# Mutating a nanobody against an Azovibrio restrictus thioredoxin family protein

Target, a thioredoxin family protein from Azovibrio restrictus: MDACSAPPRFRVFCLCAEWCATCREFQPLFERVAARHDQVDFHWVDVETHGDWADALDIETFPTLAVFQDELVLHYGPTYPKELVYVRTLETLLALDAEAARAYVDQDPQRLAWQQAADVEALRGYGRQLAAG

Starting nanobody, numbered sequentially along the chain: QVQLQESGGGLVQAGGSLRLSCAASGSTSNIYTMGWYRQAPGKEREQVAGIRRGGRTKYADSVKGRFTISRDNDTVYLQMNSLKPEDTAVYYCAAKEPGTYENPEPTYYWGQGTQVTVSS

A model of the two together, with the target as the first chain:
Amino acid sequence: MDACSAPPRFRVFCLCAEWCATCREFQPLFERVAARHDQVDFHWVDVETHGDWADALDIETFPTLAVFQDELVLHYGPTYPKELVYVRTLETLLALDAEAARAYVDQDPQRLAWQQAADVEALRGYGRQLAAG
Amino acid sequence: QVQLQESGGGLVQAGGSLRLSCAASGSTSNIYTMGWYRQAPGKEREQVAGIRRGGRTKYADSVKGRFTISRDNDTVYLQMNSLKPEDTAVYYCAAKEPGTYENPEPTYYWGQGTQVTVSS
Repeated sequence: MDACSAPPRFRVFCLCAEWCATCREFQPLFERVAARHDQVDFHWVDVETHGDWADALDIETFPTLAVFQDELVLHYGPTYPKELVYVRTLETLLALDAEAARAYVDQDPQRLAWQQAADVEALRGYGRQLAAG
Repeated sequence: QVQLQESGGGLVQAGGSLRLSCAASGSTSNIYTMGWYRQAPGKEREQVAGIRRGGRTKYADSVKGRFTISRDNDTVYLQMNSLKPEDTAVYYCAAKEPGTYENPEPTYYWGQGTQVTVSS
């Protein structure tokens, strides 16, 4: 790999609902961490207010975190809302280059299954829409 | 700690209508989704319709355009029009609490079911 290649691009979604107390407690931490990673796109998503693309979402937990490197989903599931655990988990993923990220996904059947999941594809579409705007 | 009580089932001729009701009681503040499932003899239980706290609905393809789900606080309704014999089943009200980081699995609550029979 050419050492001058562009770095991979990361996008982080937190899927939540305003009526959820845990979500309201987590949101300030999510925003503080976002402010410290200005090269990463962070998006807080209230699942009650989004349109047709949200129909594919089958949210089982709140808060749910989705972490993408370009089109590759690295994490899709619950997030522990304590700062040390959240930050360590997130920054481990953000440190993966493209080859390491692909290997990370390939070594786990669940991560492979996420790549084909309809709700993950809905999030990818939303992410592409955000990038275009 | 959440109890669901269905009503409104019965016998109806094909082409007719029924309205099911389900009242939730107990600790309902965390209920995210309410909805209806049905189970015909020898078949797996299937989701018929669901409604989120924010009002967003979804329907099984087999009932779209004929059934309408609605919600008034902790009571959910299913208006069933243009009924067909294949709609014959026990209909169950369901409610779902989302999981959390401590308990990631969602919690489901189920009613006892109400029989809907559609004669030809």

All structures and binding changes were computed, not measured in the lab.

## Tyrosine 32 to isoleucine, arginine 53 to valine

In the starting binder, the first lead, Tyr32 (CDR1) and Arg53 (CDR2) rested against the target's Trp19, with Tyr32 also reaching its Phe62. The mutations were predicted to be highly unfavorable for binding. No reliable pose emerged, perhaps because both shorter side chains covered the tryptophan poorly.

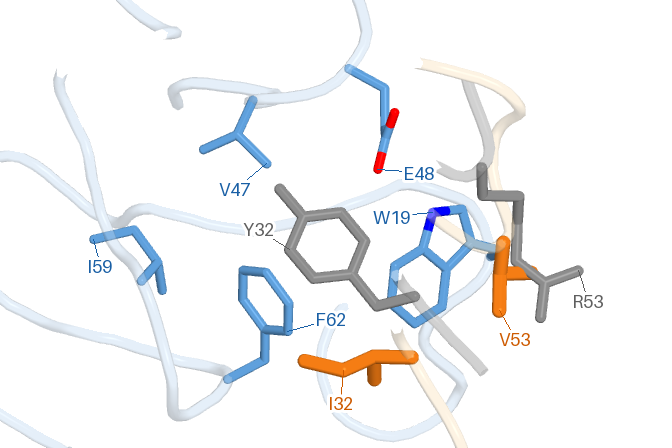
Tyrosine 32 to isoleucine and arginine 53 to valine near target Trp19 and Phe62, with old side chains gray, new ones orange and target residues blue. Here and below, any dashes link polar atoms that lie close in one sampled model; the description keeps to bonds found in a majority of the models.

## Tyrosine 32 to lysine, proline 104 to histidine

Tyr32 lay on the target's aromatic pair, while Pro104 (CDR3) grazed target Glu60, Thr61 and Pro78. In silico, affinity declined relative to the current lead. Lys32 kept target Trp19 and formed a salt bridge with target Asp58, and His104 hydrogen-bonded through its backbone to target Thr61. Losing the contact with target Phe62 does not by itself explain the decline.

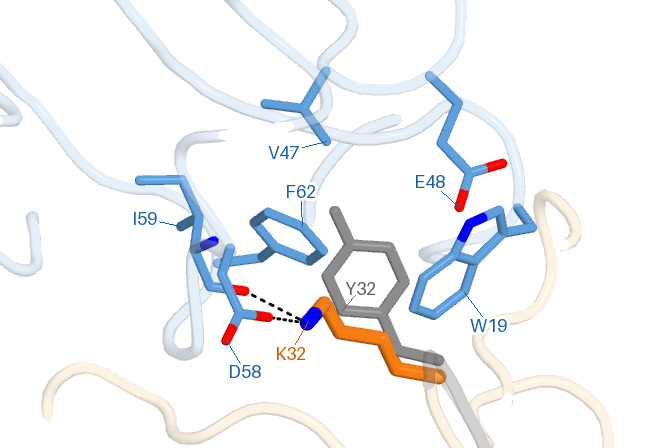
Tyrosine 32 to lysine near target Trp19, Asp58 and Phe62.

## Asparagine 30 to serine, tyrosine 32 to serine

Asn30 (CDR1) only brushed target Trp19, which Tyr32 contacted along with Phe62. Under these mutations, modelled binding was essentially unaffected. Ser32 retained only the tryptophan contact and Ser30 stayed peripheral, suggesting that position 32 did not need a ring.

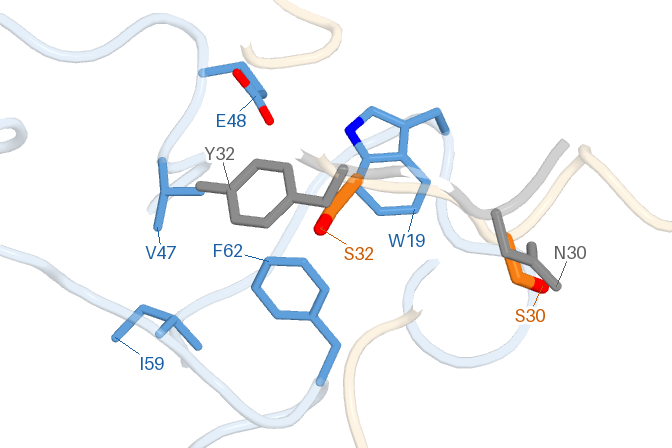
Serines replacing asparagine 30 and tyrosine 32 near target Trp19 and Phe62.

## Tyrosine 32 to valine, arginine 53 to leucine

Both original residues leaned on target Trp19. The predicted verdict was a large loss. The candidate had no dependable pose, so hydrophobicity alone seemed insufficient beside this ring.

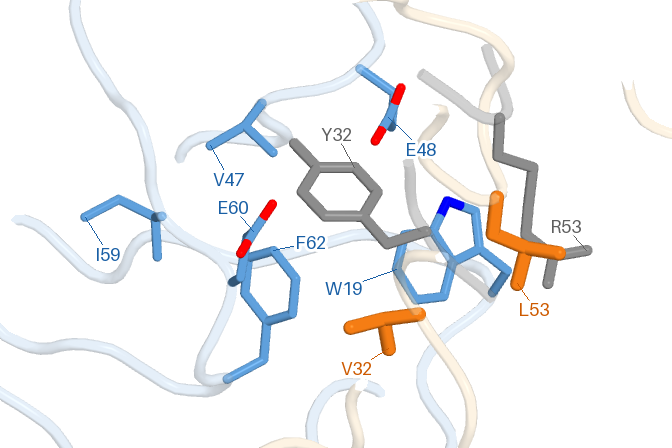
Tyrosine 32 to valine and arginine 53 to leucine near target Trp19 and Phe62.

## Arginine 53 to serine, proline 106 to glutamate

Arg53 contacted target Trp19, and Pro106 (CDR3) sat against target Glu60. The pair was computed to be strongly unfavorable for binding. Its placement was uncertain, but serine lacks arginine's reach, and the new glutamate may have repelled the target's.

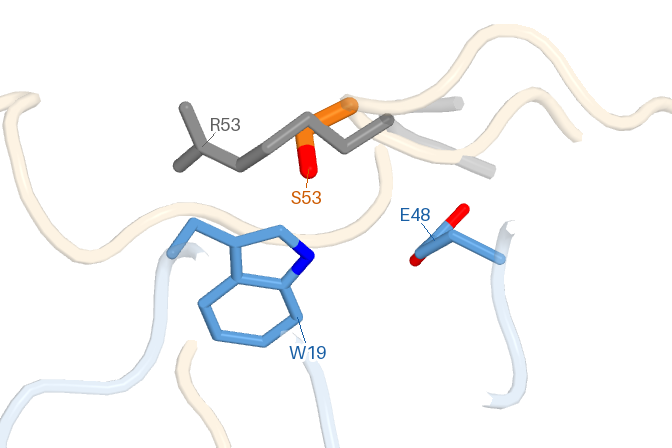
Arginine 53 to serine near target Trp19 and Glu48.

## Arginine 52 to phenylalanine, proline 106 to tyrosine

Arg52 (CDR2) hydrogen-bonded to the backbone of target Val47, and Pro106 met target Glu60. The candidate's modelled affinity fell below the current lead's. No pose was trustworthy, though phenylalanine could supply neither arginine's hydrogen bond nor its charge.

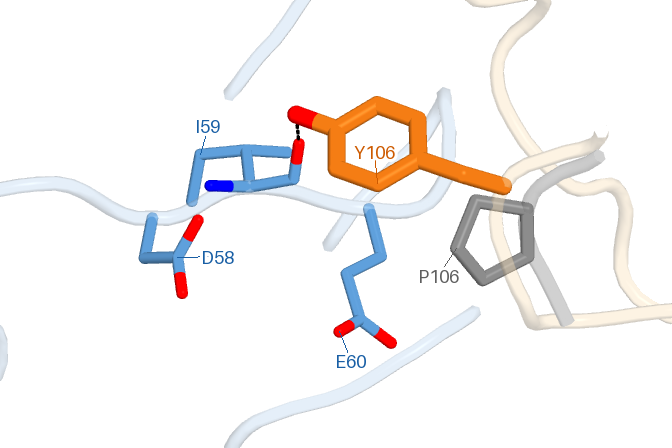
Proline 106 to tyrosine near target Asp58, Ile59 and Glu60.

## Asparagine 30 to methionine, arginine 56 to lysine

Asn30 skimmed target Trp19, while Arg56 (CDR2) hydrogen-bonded to the target backbone at His50 and Gly51 and paired with its Asp55. Predicted binding was about the same. Met30 settled against the tryptophan, and Lys56 kept only the contact with Asp55, including the salt bridge. Charge may have mattered more than the backbone bonds.

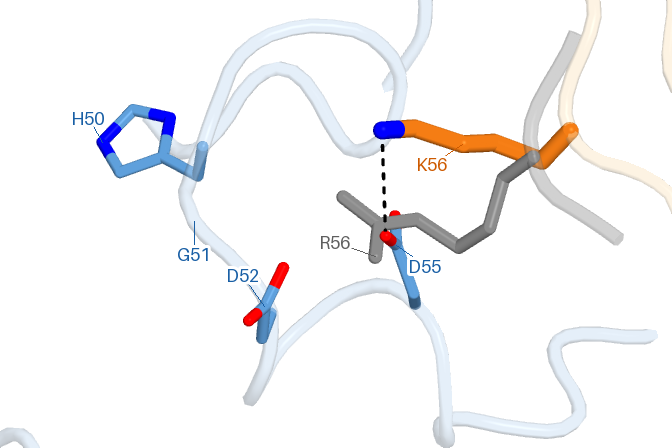
Arginine 56 to lysine near target His50, Gly51 and Asp55.

## Arginine 56 to isoleucine, glycine 99 to alanine

Arg56 paired with target Asp55, and Gly99 (CDR3) made backbone-to-backbone hydrogen bonds with target Glu60 and Phe62. The computed result was a heavy loss. No convincing complex formed. Isoleucine's inability to make the salt bridge was a plausible cause, though alanine may have contributed.

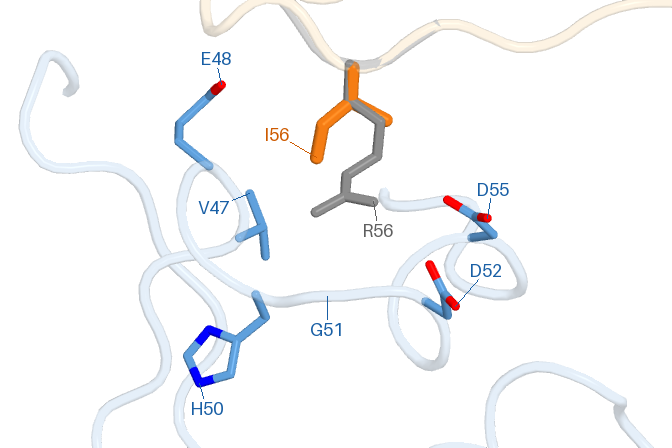
Arginine 56 to isoleucine, laid onto the earlier design's pose, near target His50, Gly51 and Asp55.

## Tyrosine 101 to proline, proline 106 to glutamate

Tyr101 (CDR3) lay against target Tyr80 and Pro81, and Pro106 against target Glu60. These mutations were predicted to be unfavorable for binding. The pose was unresolved, and either the missing aromatic surface or the added negative charge could have been responsible.

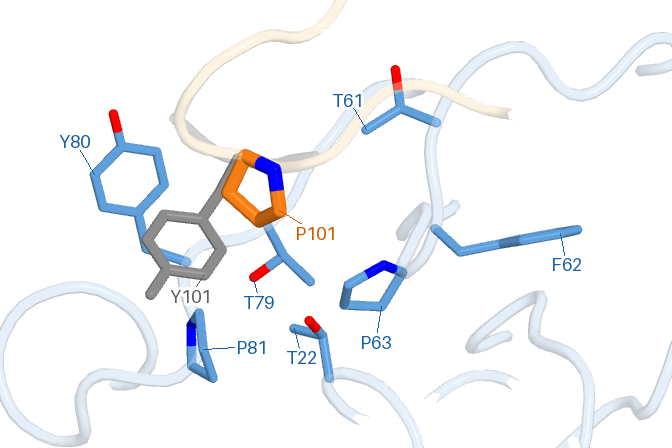
Tyrosine 101 to proline near target Tyr80 and Pro81.

## Tyrosine 32 to glutamine, proline 106 to histidine

Tyr32 covered target Trp19 and Phe62, while Pro106 touched target Glu60. In silico, affinity improved, and this candidate became the current lead. Gln32 contacted target Trp19 and Glu60 and hydrogen-bonded to the backbone of target Ile59, while His106 stayed on Glu60.

The pose shifted, giving the binder's Arg52 and Lys58 salt bridges with target Asp58, while its Gly54 and Arg56 each lost a hydrogen bond. Better charge pairing may explain the gain, which neither mutation could claim alone.

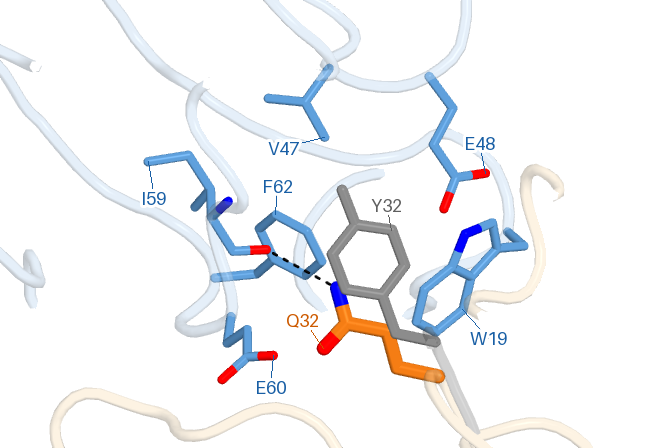
Tyrosine 32 to glutamine near target Trp19, Ile59 and Glu60.

## Arginine 56 to leucine, tyrosine 101 to valine

In the new lead, Arg56 rested on target Asp55 and Ala56, and Tyr101 spanned target Pro78, Thr79 and Tyr80. Under this pair, modelled binding was much worse. No firm pose was found, plausibly because a charge beside the aspartate and a broad ring disappeared together.

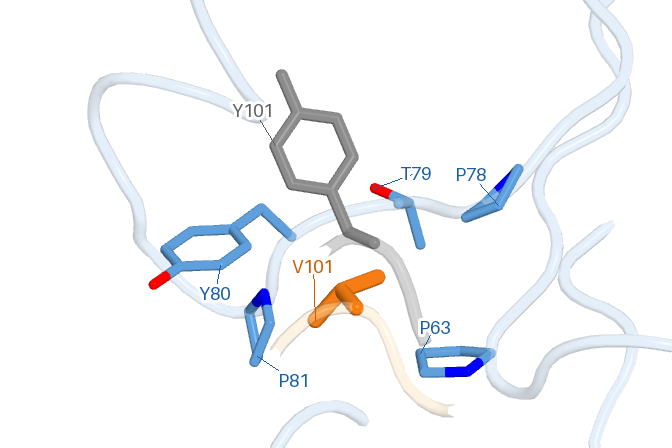
Tyrosine 101 to valine near target Pro78, Thr79 and Tyr80.

## Arginine 52 to asparagine, glycine 54 to threonine

Arg52 formed salt bridges with target Asp55 and Asp58, while Gly54 (CDR2) hardly reached target Glu48. The predicted verdict was a steep loss. Asn52 hydrogen-bonded to the target's Asp55 and Thr54 met its Glu48, but these neutral contacts apparently could not replace the salt bridges.

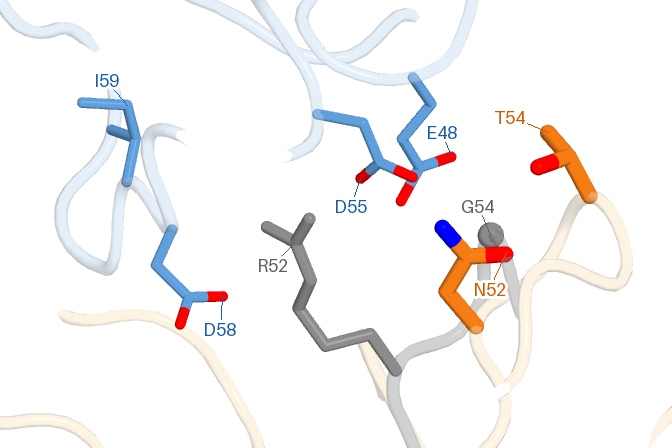
Arginine 52 to asparagine and glycine 54 to threonine near target Glu48, Asp55 and Asp58.

## Isoleucine 31 to leucine, arginine 53 to glutamine

Ile31 (CDR1) grazed target Trp19, which Arg53 contacted more fully. The mutations were computed to be unfavorable for binding. Leu31 made no lasting contact, while Gln53 stayed on the tryptophan and new hydrogen bonds appeared elsewhere. The contacts gave no clear explanation, although glutamine lacks arginine's ability to make a cation–π interaction.

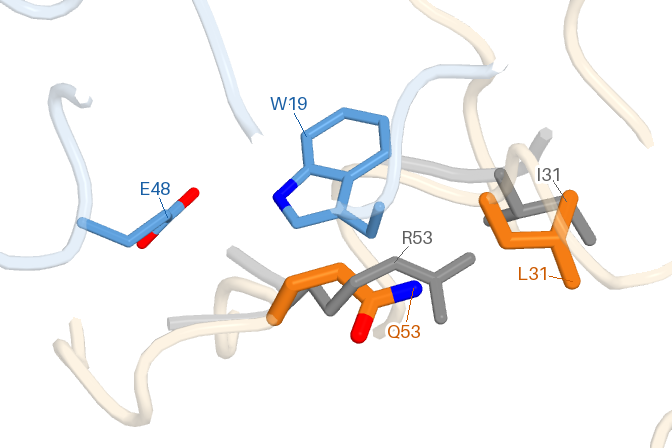
Isoleucine 31 to leucine and arginine 53 to glutamine near target Trp19 and Glu48.

## Glycine 99 to glutamate, threonine 100 to alanine

Gly99 bonded to the target backbone at Glu60 and Phe62, and Thr100 lightly touched target Thr61 and Phe62. Modelled affinity dropped far below the current lead's. The pose was unreliable, possibly because the new carboxylate would sit near the target's Glu60.

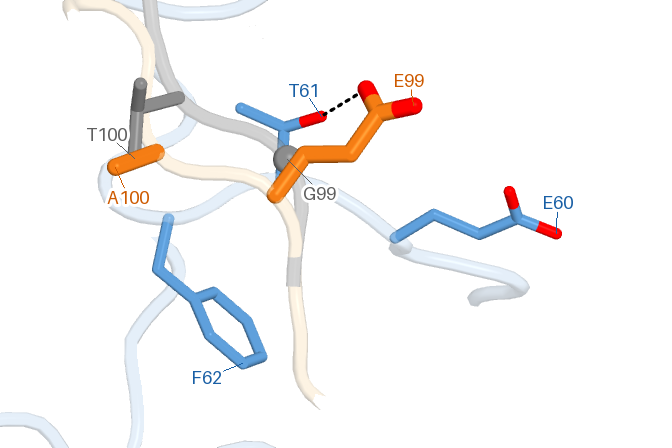
Glycine 99 to glutamate and threonine 100 to alanine near target Glu60, Thr61 and Phe62.

## Isoleucine 31 to tyrosine, glycine 99 to valine

Ile31 sat at the edge of target Trp19, and Gly99 paired with the target's backbone. Predicted binding was far worse. No credible pose resulted. Valine, which branches close to its backbone, may have disturbed that pairing, though the tyrosine could also have interfered.

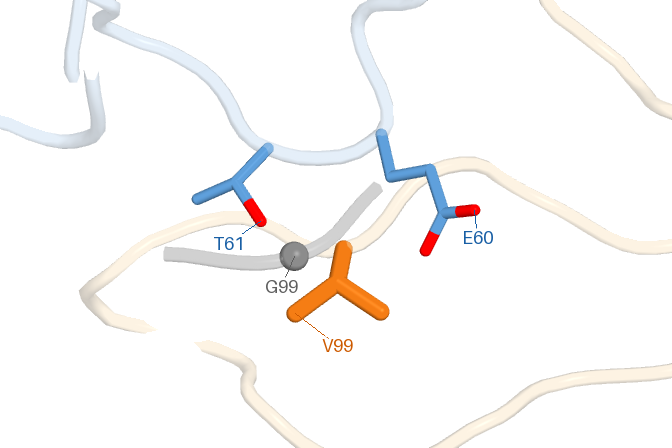
Glycine 99 to valine near target Glu60 and Thr61.

## Glycine 54 to arginine, histidine 106 to proline

Gly54 brushed target Glu48, and His106 lay on target Glu60. The computed verdict was neutral, leaving the lead unchanged. Arg54 reached target Glu48 and Thr49, and Pro106 kept Glu60. The binder's Gln32 lost target Glu60 and its Glu102 lost a hydrogen bond to target Tyr80, so gains and losses may have cancelled.

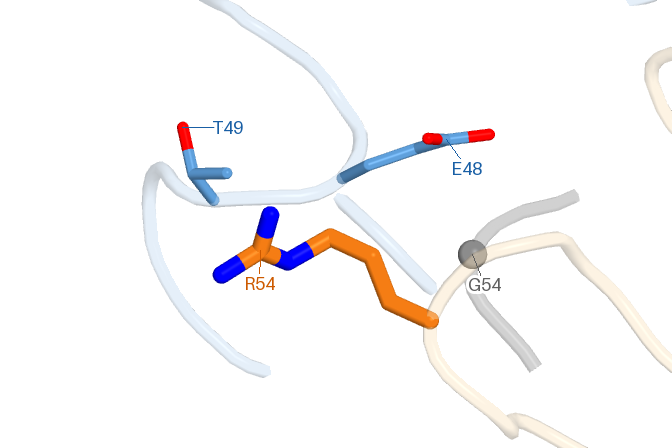
Glycine 54 to arginine near target Glu48 and Thr49.

## Asparagine 30 to isoleucine, arginine 53 to tyrosine

Asn30 skimmed target Trp19 and Cys20, while Arg53 leaned on the tryptophan. The pair was predicted to be very unfavorable for binding. It yielded no well-defined pose. Since position 30 had tolerated other changes, losing Arg53 was the likelier cause.

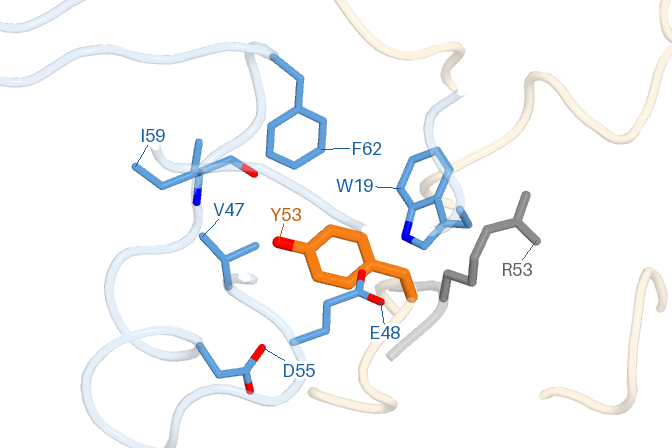
Arginine 53 to tyrosine, laid onto the earlier design's pose, near target Trp19.

## Glycine 54 to lysine, glycine 99 to arginine

Gly54 made slight contact with target Glu48, and Gly99 held the target backbone at Glu60 and Phe62. In silico, affinity rose above the current lead's, and both mutations were kept. Lys54 lay against target Glu48. Arg99 preserved the backbone bonds and added packing and a hydrogen bond with target Thr61, while the binder's Arg52 traded target Asp55 for Glu60. Extra positive charge probably suited this acidic surface, though neither mutation was tested alone.

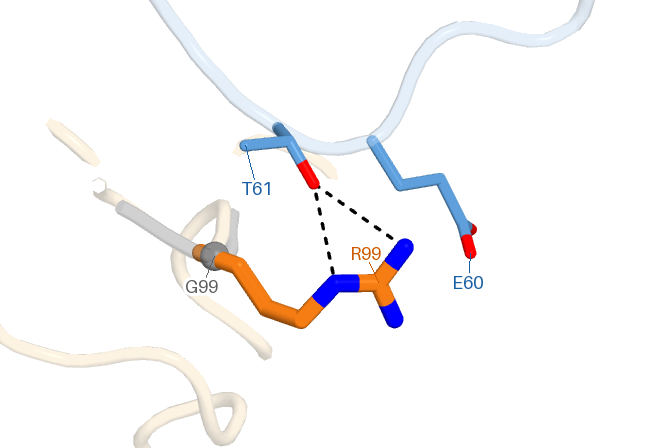
Glycine 99 to arginine near target Glu60 and Thr61.

## The final lead

That last candidate was the best overall, carrying Gln32, Lys54, Arg99 and His106. Its predicted binding was far better than the starting nanobody's, with moderate confidence in the interface.

Final sequence: QVQLQESGGGLVQAGGSLRLSCAASGSTSNIQTMGWYRQAPGKEREQVAGIRRKGRTKYADSVKGRFTISRDNDTVYLQMNSLKPEDTAVYYCAAKEPRTYENPEHTYYWGQGTQVTVSS

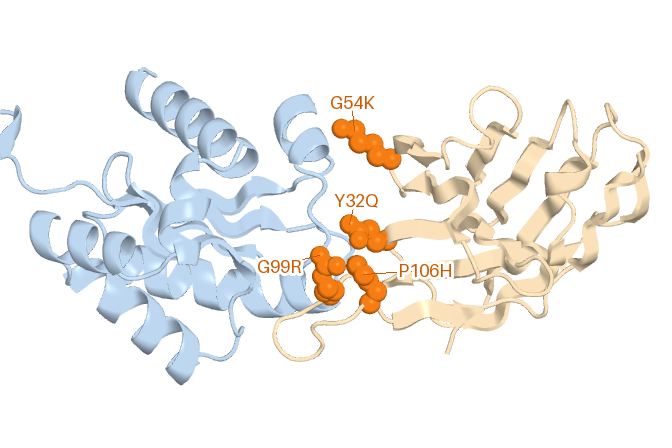
The final complex, with the target pale blue, the binder pale orange and the changed side chains as orange spheres.

## What this target wants from a binder

The predictions favored positive charge facing the target's acidic residues. Binder Arg52, Arg56, Lys58 and Lys96 formed salt bridges across target Asp55, Asp58 and Glu60, and Lys54 sat beside target Glu48. Lysine appeared acceptable at binder position 56.

At target Trp19, they favored keeping binder Arg53 and Pro98, with Gln32 also bonding to the target's backbone. In CDR3, they favored backbone pairing through position 99, where glycine fitted and arginine added contacts, along with Tyr101 against target Pro78 to Tyr80 and histidine or proline at 106.

Because mutations came in pairs, individual blame remained uncertain. Still, the predictions argued against replacing the binder's Arg52, Arg53 or Tyr101, and against aliphatic residues at 32 or 56, alanine or valine at 99, and glutamate at 99 or 106.